# Nanobody substitutions against a helix-turn-helix regulator

The target is a helix-turn-helix transcriptional regulator from the Terrabacteria group, possibly a single domain of it. The binder is a 120-residue nanobody.

Target sequence: MLDLLANKWSALAIGALEDGPQRFGQLRRRLEGVSPKVLSQTLRRLEDHGMLTRTVYAEVPPRVEYELTDLGHSASVPLKDLRNWVEENVPRH

Starting binder: EVQLVESGGGVVQPGGSLRLSCAASGFSVDDYFLYWYRQAAGIERELIAAIDPADYTDYVDSVKGRFTISRDNSENTMYLQMNSLRAEDTGLYYCATVEYISAFTERFYWGQGTLVTVSS

The two are predicted to dock like this:
Amino acid sequence: MLDLLANKWSALAIGALEDGPQRFGQLRRRLEGVSPKVLSQTLRRLEDHGMLTRTVYAEVPPRVEYELTDLGHSASVPLKDLRNWVEENVPRH
Amino acid sequence: EVQLVESGGGVVQPGGSLRLSCAASGFSVDDYFLYWYRQAAGIERELIAAIDPADYTDYVDSVKGRFTISRDNSENTMYLQMNSLRAEDTGLYYCATVEYISAFTERFYWGQGTLVTVSS
């Protein structure tokens, strides 16, 4: 769990999903600089730890959406606190 | 430009195996979601297998345990290994990928298909 949450992209993905389900392309746009491989890996790790769910809508073409679980939403609180602490206590220069 | 070309289809007996290939050009297979679809006569195309950029795979229940999707980044090629083939696996097999243009715009690319016939 700590290895997962220490990951920059995991924390950013949880933040991006706070407002509801997102598609892969939406997450890529919101997480500037993330590669498709890193984003896929991050989302899979979060899913494996019960932080989000992945829903595949069997369409042509298929649509895949990601949404936080209750655990994922609860984790967003301490991640925001950590971000606020960093912004208050770490120089930005 | 993005292009996909399927190959490896043919006629095989029930219980046999085939390996389909999907040669890609215009993009790198290691950065994209890749899909296999099949289409039996008179039926709409169905998604049967998917592989994501991190090599996470998904399969429809009817092929799970029999089919394996994979990719080879050095050859820029996706594969579908089909084992324990059945008559109901007969159909035209397409590879496909999606390009994410923006947060709300996706472009989907198809190959022309390769025919698999399972008959005794």

The site combines helices carrying target F24, K37 and R44, strands carrying R54 and V56, and a nonpolar loop stretch, V60–P61–P62. Numbering runs sequentially along each chain and follows no antibody scheme.

All structures and binding outcomes here are computed predictions, not measurements. Each trial alters the incumbent, the best design so far, and is compared with it.

## Trial 1: D31→V

Binder D31, in CDR1, only grazes target P36. The predicted interface with valine is about as good as that of the starting design, which remains the incumbent. Valine also just brushes P36, suggesting that neither side chain contributes much.

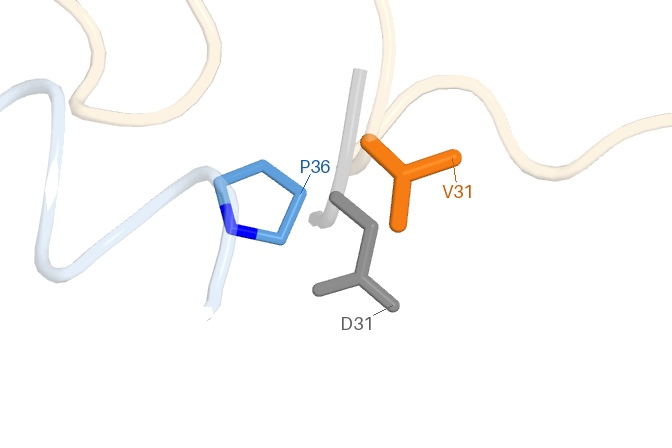
D31→V beside target P36, with the old side chain gray, the new one orange and the target blue. Dashes in these pictures mark polar contacts in a single prediction; some don't hold up in repeat predictions, and the text doesn't count them.

## Trial 2: Y32→H + D58→W + Y100→F

Binder Y32 in CDR1 has no stable contact, D58 in CDR2 forms a salt bridge with target R54, and Y100 in CDR3 rests on target F24 and G25. This variant is predicted to outperform the incumbent, and all three substitutions carry forward.

H32 still has no steady partner, F100 keeps the same neighbors, and W58 lies against target V56 and A58. Binder D52 takes over the R54 bridge and D30 pairs with target K37, while binder Y56 leaves target R44. Covering a nonpolar patch with tryptophan plausibly helps, but this trial cannot apportion the credit.

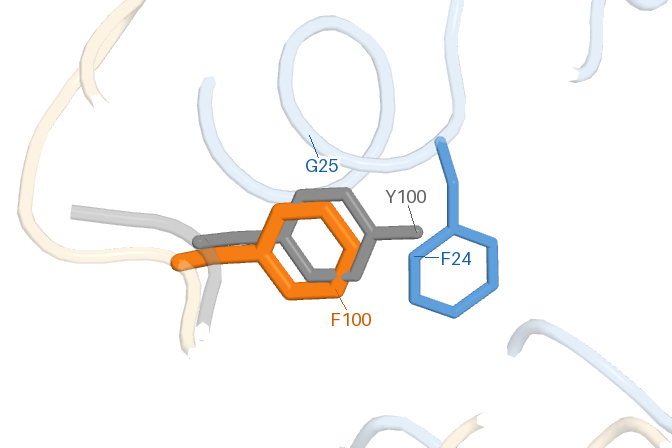
Y100→F with target F24 and G25.

## Trial 3: P53→Y

Binder P53, in CDR2, nestles against target P36, K37 and S40. The computed effect on binding is strongly unfavorable, so proline stays.

Tyrosine reaches target F24 and keeps P36 but gives up K37 and S40. The binder also loses its salt bridge to R54 and a backbone hydrogen bond to R44, although its Y56 gains contacts. The large ring probably shifts CDR2 out of a close fit.

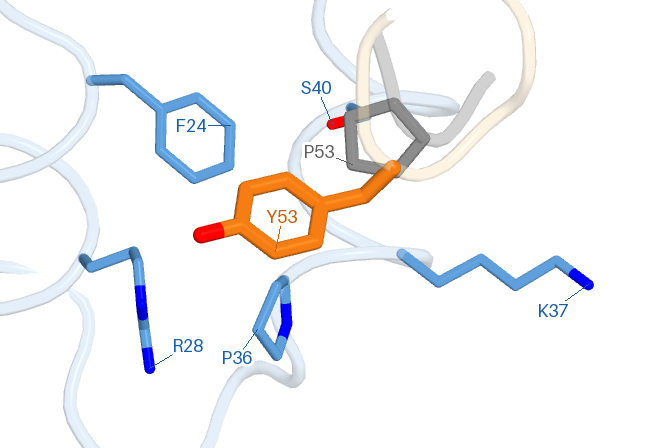
P53→Y with target F24, R28, P36, K37 and S40.

## Trial 4: W58→N

Binder W58 covers target V56 and A58. According to the model, asparagine decreases binding, and it is not kept. N58 scarcely reaches V56, and binder L47 loses target A58. A small polar amide seems a poor cover for this hydrophobic patch.

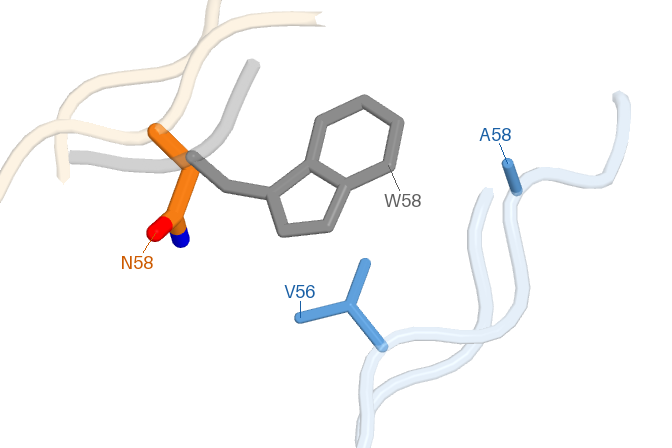
W58→N with target V56 and A58.

## Trial 5: D30→N + W58→Y + F108→Y

Binder D30 in CDR1 pairs with target K37, W58 covers target V56 and A58, and F108 in CDR3 lies on target P61 and P62. With these substitutions, affinity is expected to fall, and the incumbent stands.

Neutral N30 loses the salt bridge, and Y58 retains only V56. Y108 keeps both prolines and adds a hydrogen bond to the P62 backbone. The losses may outweigh that bond, though the three effects are not separated.

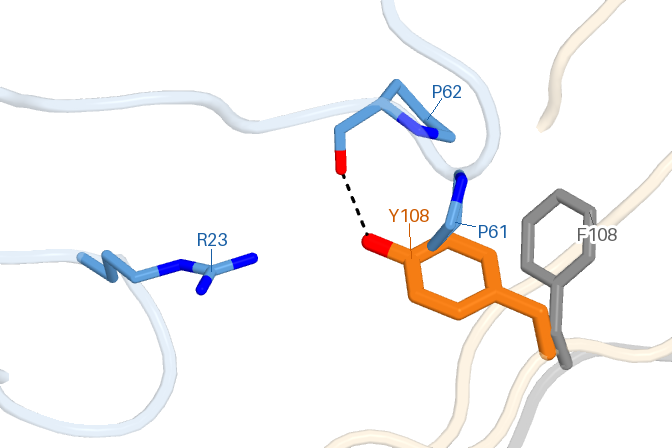
F108→Y with target R23, P61 and P62.

## Trial 6: W58→F

The binder's tryptophan over target V56 and A58 now becomes phenylalanine. The result is predicted to bind more loosely, so W58 stays. F58 touches only V56, and binder A54 loses its backbone hydrogen bond to target R44. Aromatic character alone appears insufficient, and the reach of the larger indole may matter.

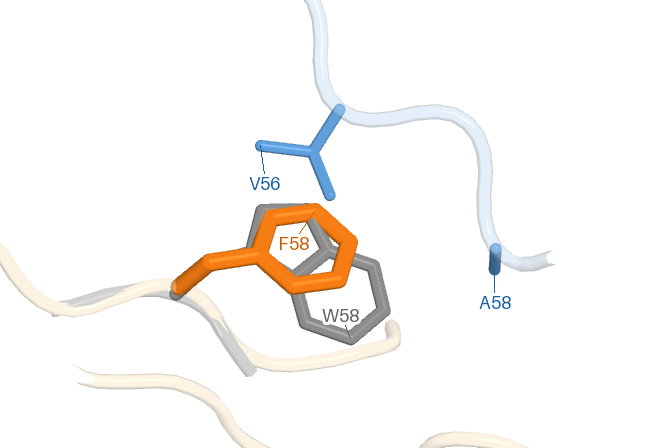
W58→F with target V56 and A58.

## Trial 7: W58→K

Lysine replaces the same binder tryptophan on target V56 and A58. The modeled interface is worse than the incumbent's, and the substitution is dropped. K58 finds no lasting contact, and binder Y56 loses target R54. A flexible cation probably suits neither the nonpolar patch nor the nearby arginine.

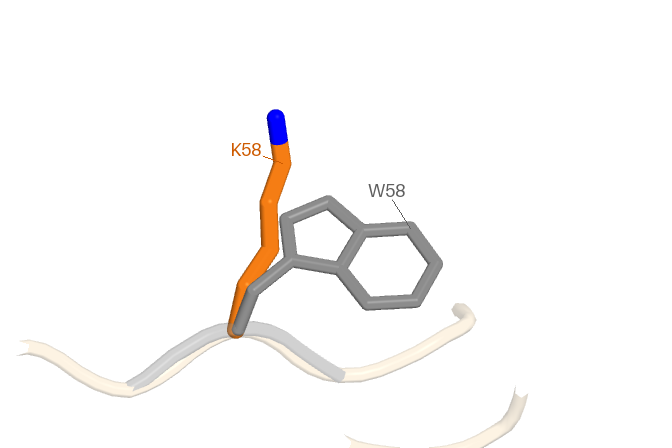
W58→K, with the old binder laid onto the new pose.

## Trial 8: F33→V + W58→V + A103→E

Binder F33 in CDR1 meets target F24, W58 covers target V56 and A58, and A103 in CDR3 touches target R29. This variant is predicted to fall far short of the incumbent, which stays.

It cannot be placed reliably on the target, so its contacts are unknown. Shrinking two aromatic residues may remove too much packing surface, but no single substitution can be blamed.

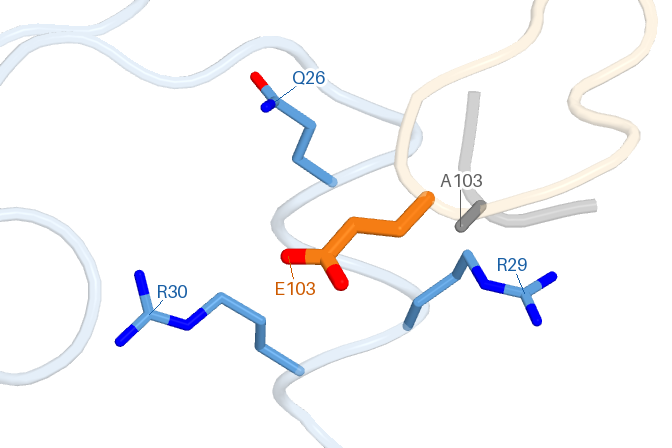
A103→E with target Q26, R29 and R30.

## Trial 9: D30→E

Binder D30 lies against target K37 and forms a salt bridge with it. The predicted effect of glutamate is unfavorable, so aspartate remains. E30 has the same charge, yet hardly touches K37 and loses the bridge. The pairing seems to depend on side-chain length as well as charge.

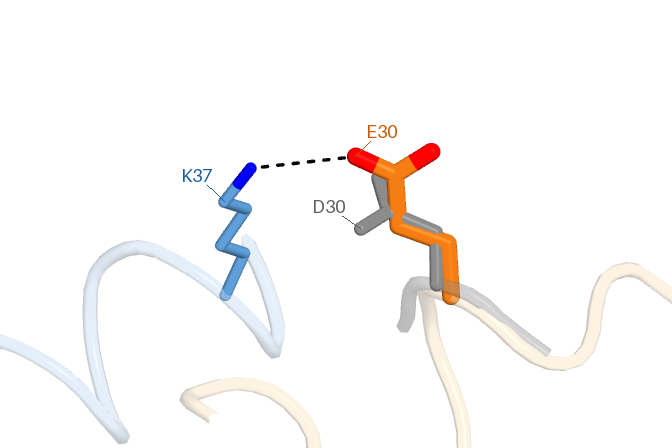
D30→E with target K37.

## Trial 10: F100→T

Binder F100 rests on target F24 and G25. In the model, threonine leaves binding about the same, and the incumbent keeps F100.

T100 touches only G25. Binder F33 gains target V64 and Y37 gains target P62, while the R54 salt bridge and R44 hydrogen bond disappear. These changes may offset one another, and a ring at position 100 appears dispensable.

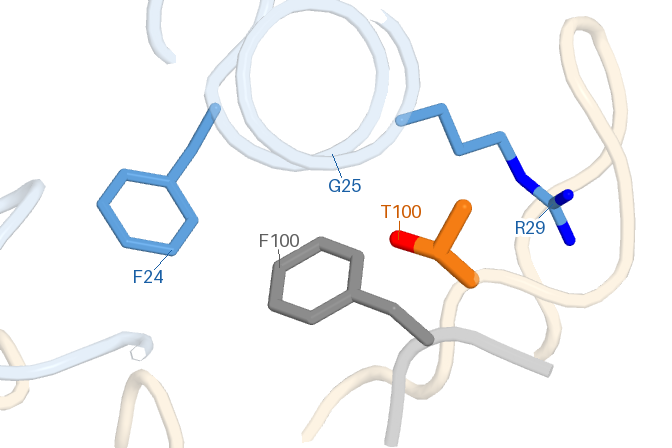
F100→T with target F24, G25 and R29.

## Trial 11: P53→V

Binder P53 contacts target P36, K37 and S40. Should the binder carry valine here, its affinity is expected to fall, so proline is retained.

V53 keeps only P36, and neighboring binder A54 loses target S40 and Q41, although D52 gains a hydrogen bond to S40. Since both a modest and a large replacement fare worse, proline's shape or backbone constraint probably helps seat the loop.

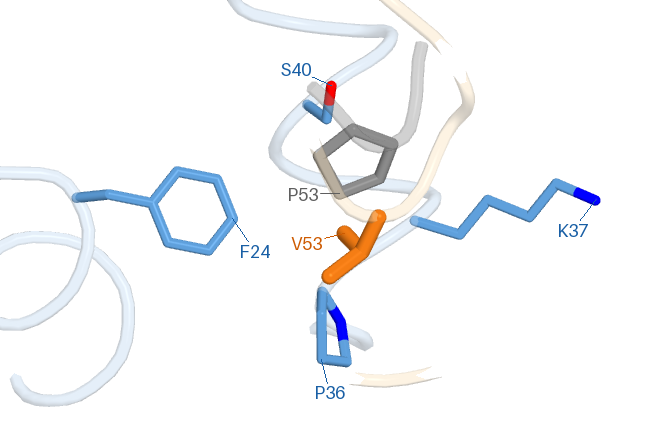
P53→V with target F24, P36, K37 and S40.

## Trial 12: D52→R + Y56→Q + E106→W

In the binder's CDR2, D52 pairs with target R54 and Y56 leans on it, while E106 in CDR3 grazes target R23. The variant is predicted to be a far looser binder and is discarded.

No dependable binding arrangement emerges. Repulsion between binder R52 and target R54 is a plausible cause, but the other two substitutions may contribute.

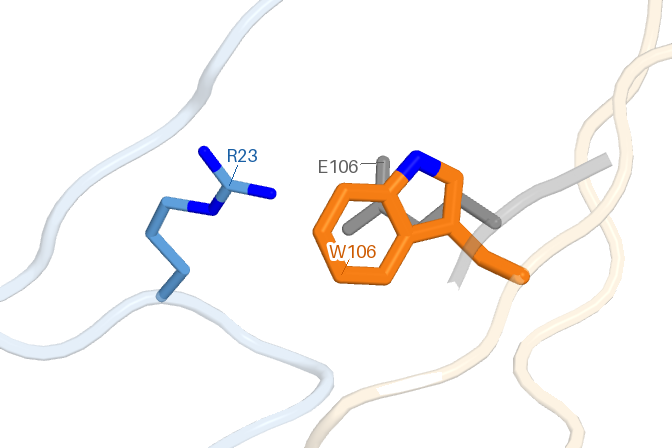
E106→W near target R23, with the variant laid onto the earlier design's pose.

## Trial 13: Y56→V

Binder Y56 leans on target R54. The predicted interface with valine is better, making this variant the incumbent.

Binder V56 contacts both target R44 and R54, and binder A54 gains packing against R44. Arginine has a nonpolar stem beneath its charged tip, and a compact side chain may let CDR2 settle more closely against these stems.

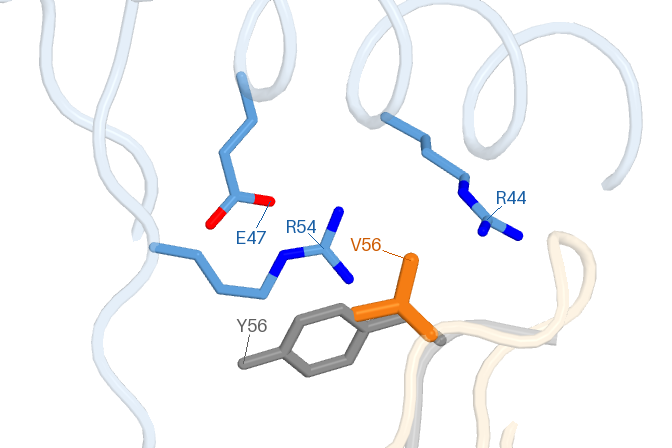
Y56→V with target R44, E47 and R54.

## Trial 14: S102→W

Binder S102, in CDR3, lightly touches target R29. The tryptophan variant is predicted to underperform the incumbent, so serine stays.

W102 finds no stable partner. Binder A103 loses target Q26 and R29, while F104 picks up R29. The added bulk apparently rearranges the loop without supplying a contact of its own.

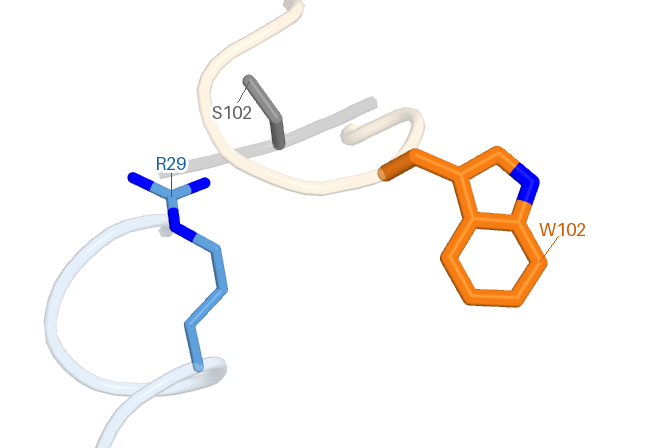
S102→W with target R29.

## Trial 15: F108→L

Binder F108 lies across target P61 and P62. The computed effect of leucine is favorable, and it carries forward into a new incumbent.

L108 touches only P61, but binder L47 now reaches P62, and A103 forms a backbone-to-backbone hydrogen bond with target Q26. Binder F100 loses target G25. The benefit may be indirect, with the smaller side chain letting other residues settle.

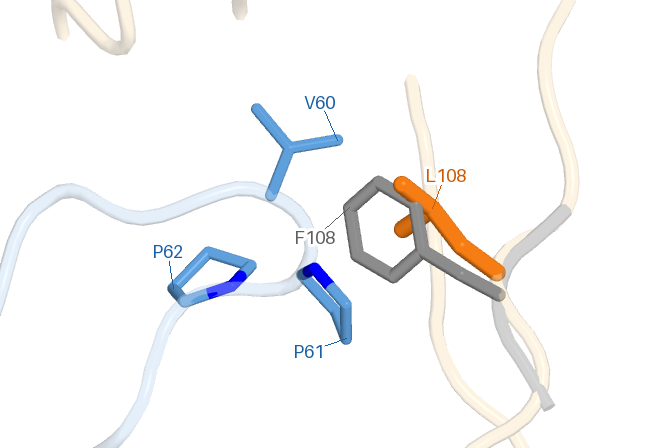
F108→L with target V60, P61 and P62.

## Trial 16: A103→N

Binder A103 sits against target Q26, their backbones joined by a hydrogen bond. According to the model, asparagine decreases binding, so alanine stays. N103 gives up Q26 to contact and hydrogen-bond with target R29. A bond to a flexible arginine may be worth less than the close backbone fit it replaces.

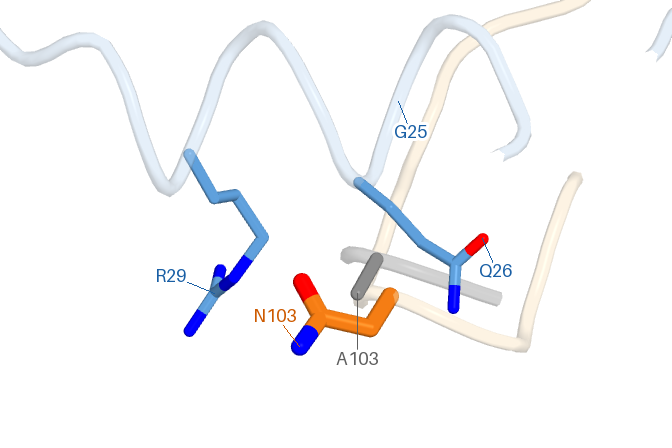
A103→N with target G25, Q26 and R29.

## The design carrying Y32→H + Y56→V + D58→W + Y100→F + F108→L

The overall best is the design from trial 15. It is predicted to bind far better than the start, and its interface is modeled with confidence.

Final binder: EVQLVESGGGVVQPGGSLRLSCAASGFSVDDHFLYWYRQAAGIERELIAAIDPADVTWYVDSVKGRFTISRDNSENTMYLQMNSLRAEDTGLYYCATVEFISAFTERLYWGQGTLVTVSS

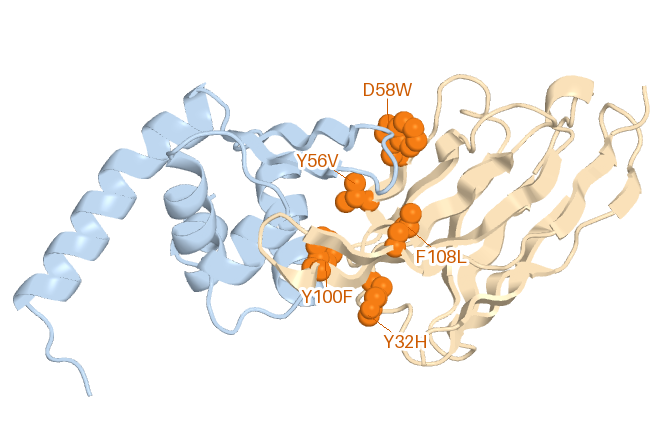
The final complex, with the target pale blue, the binder pale orange and side chains that differ from the start as orange spheres.

## What the predictions favor

Against this target, the predictions favor a closely fitted CDR2: proline at 53 against the helix, compact valine at 56 against target R44 and R54, and tryptophan at 58 on target V56. Acidic binder residues meet the site's positive charges, with D30 on K37, D52 on R54 and E106 on R23. Of these, only position 30 is varied alone, and there aspartate is preferred to glutamate.

In CDR3, they favor small A103 against target Q26 and leucine over phenylalanine at 108, beside target P61. Binder Y35 and framework residues Y37, L47 and W110 surround the same target loop, and F33 meets target F24, though none is tested individually. Binder positions 31 and 100 tolerate the substitutions tried.

The predictions argue against replacing binder P53, shrinking or charging position 58, and placing tryptophan at 102 or asparagine at 103. More tentatively, they disfavor a positive charge facing target R54.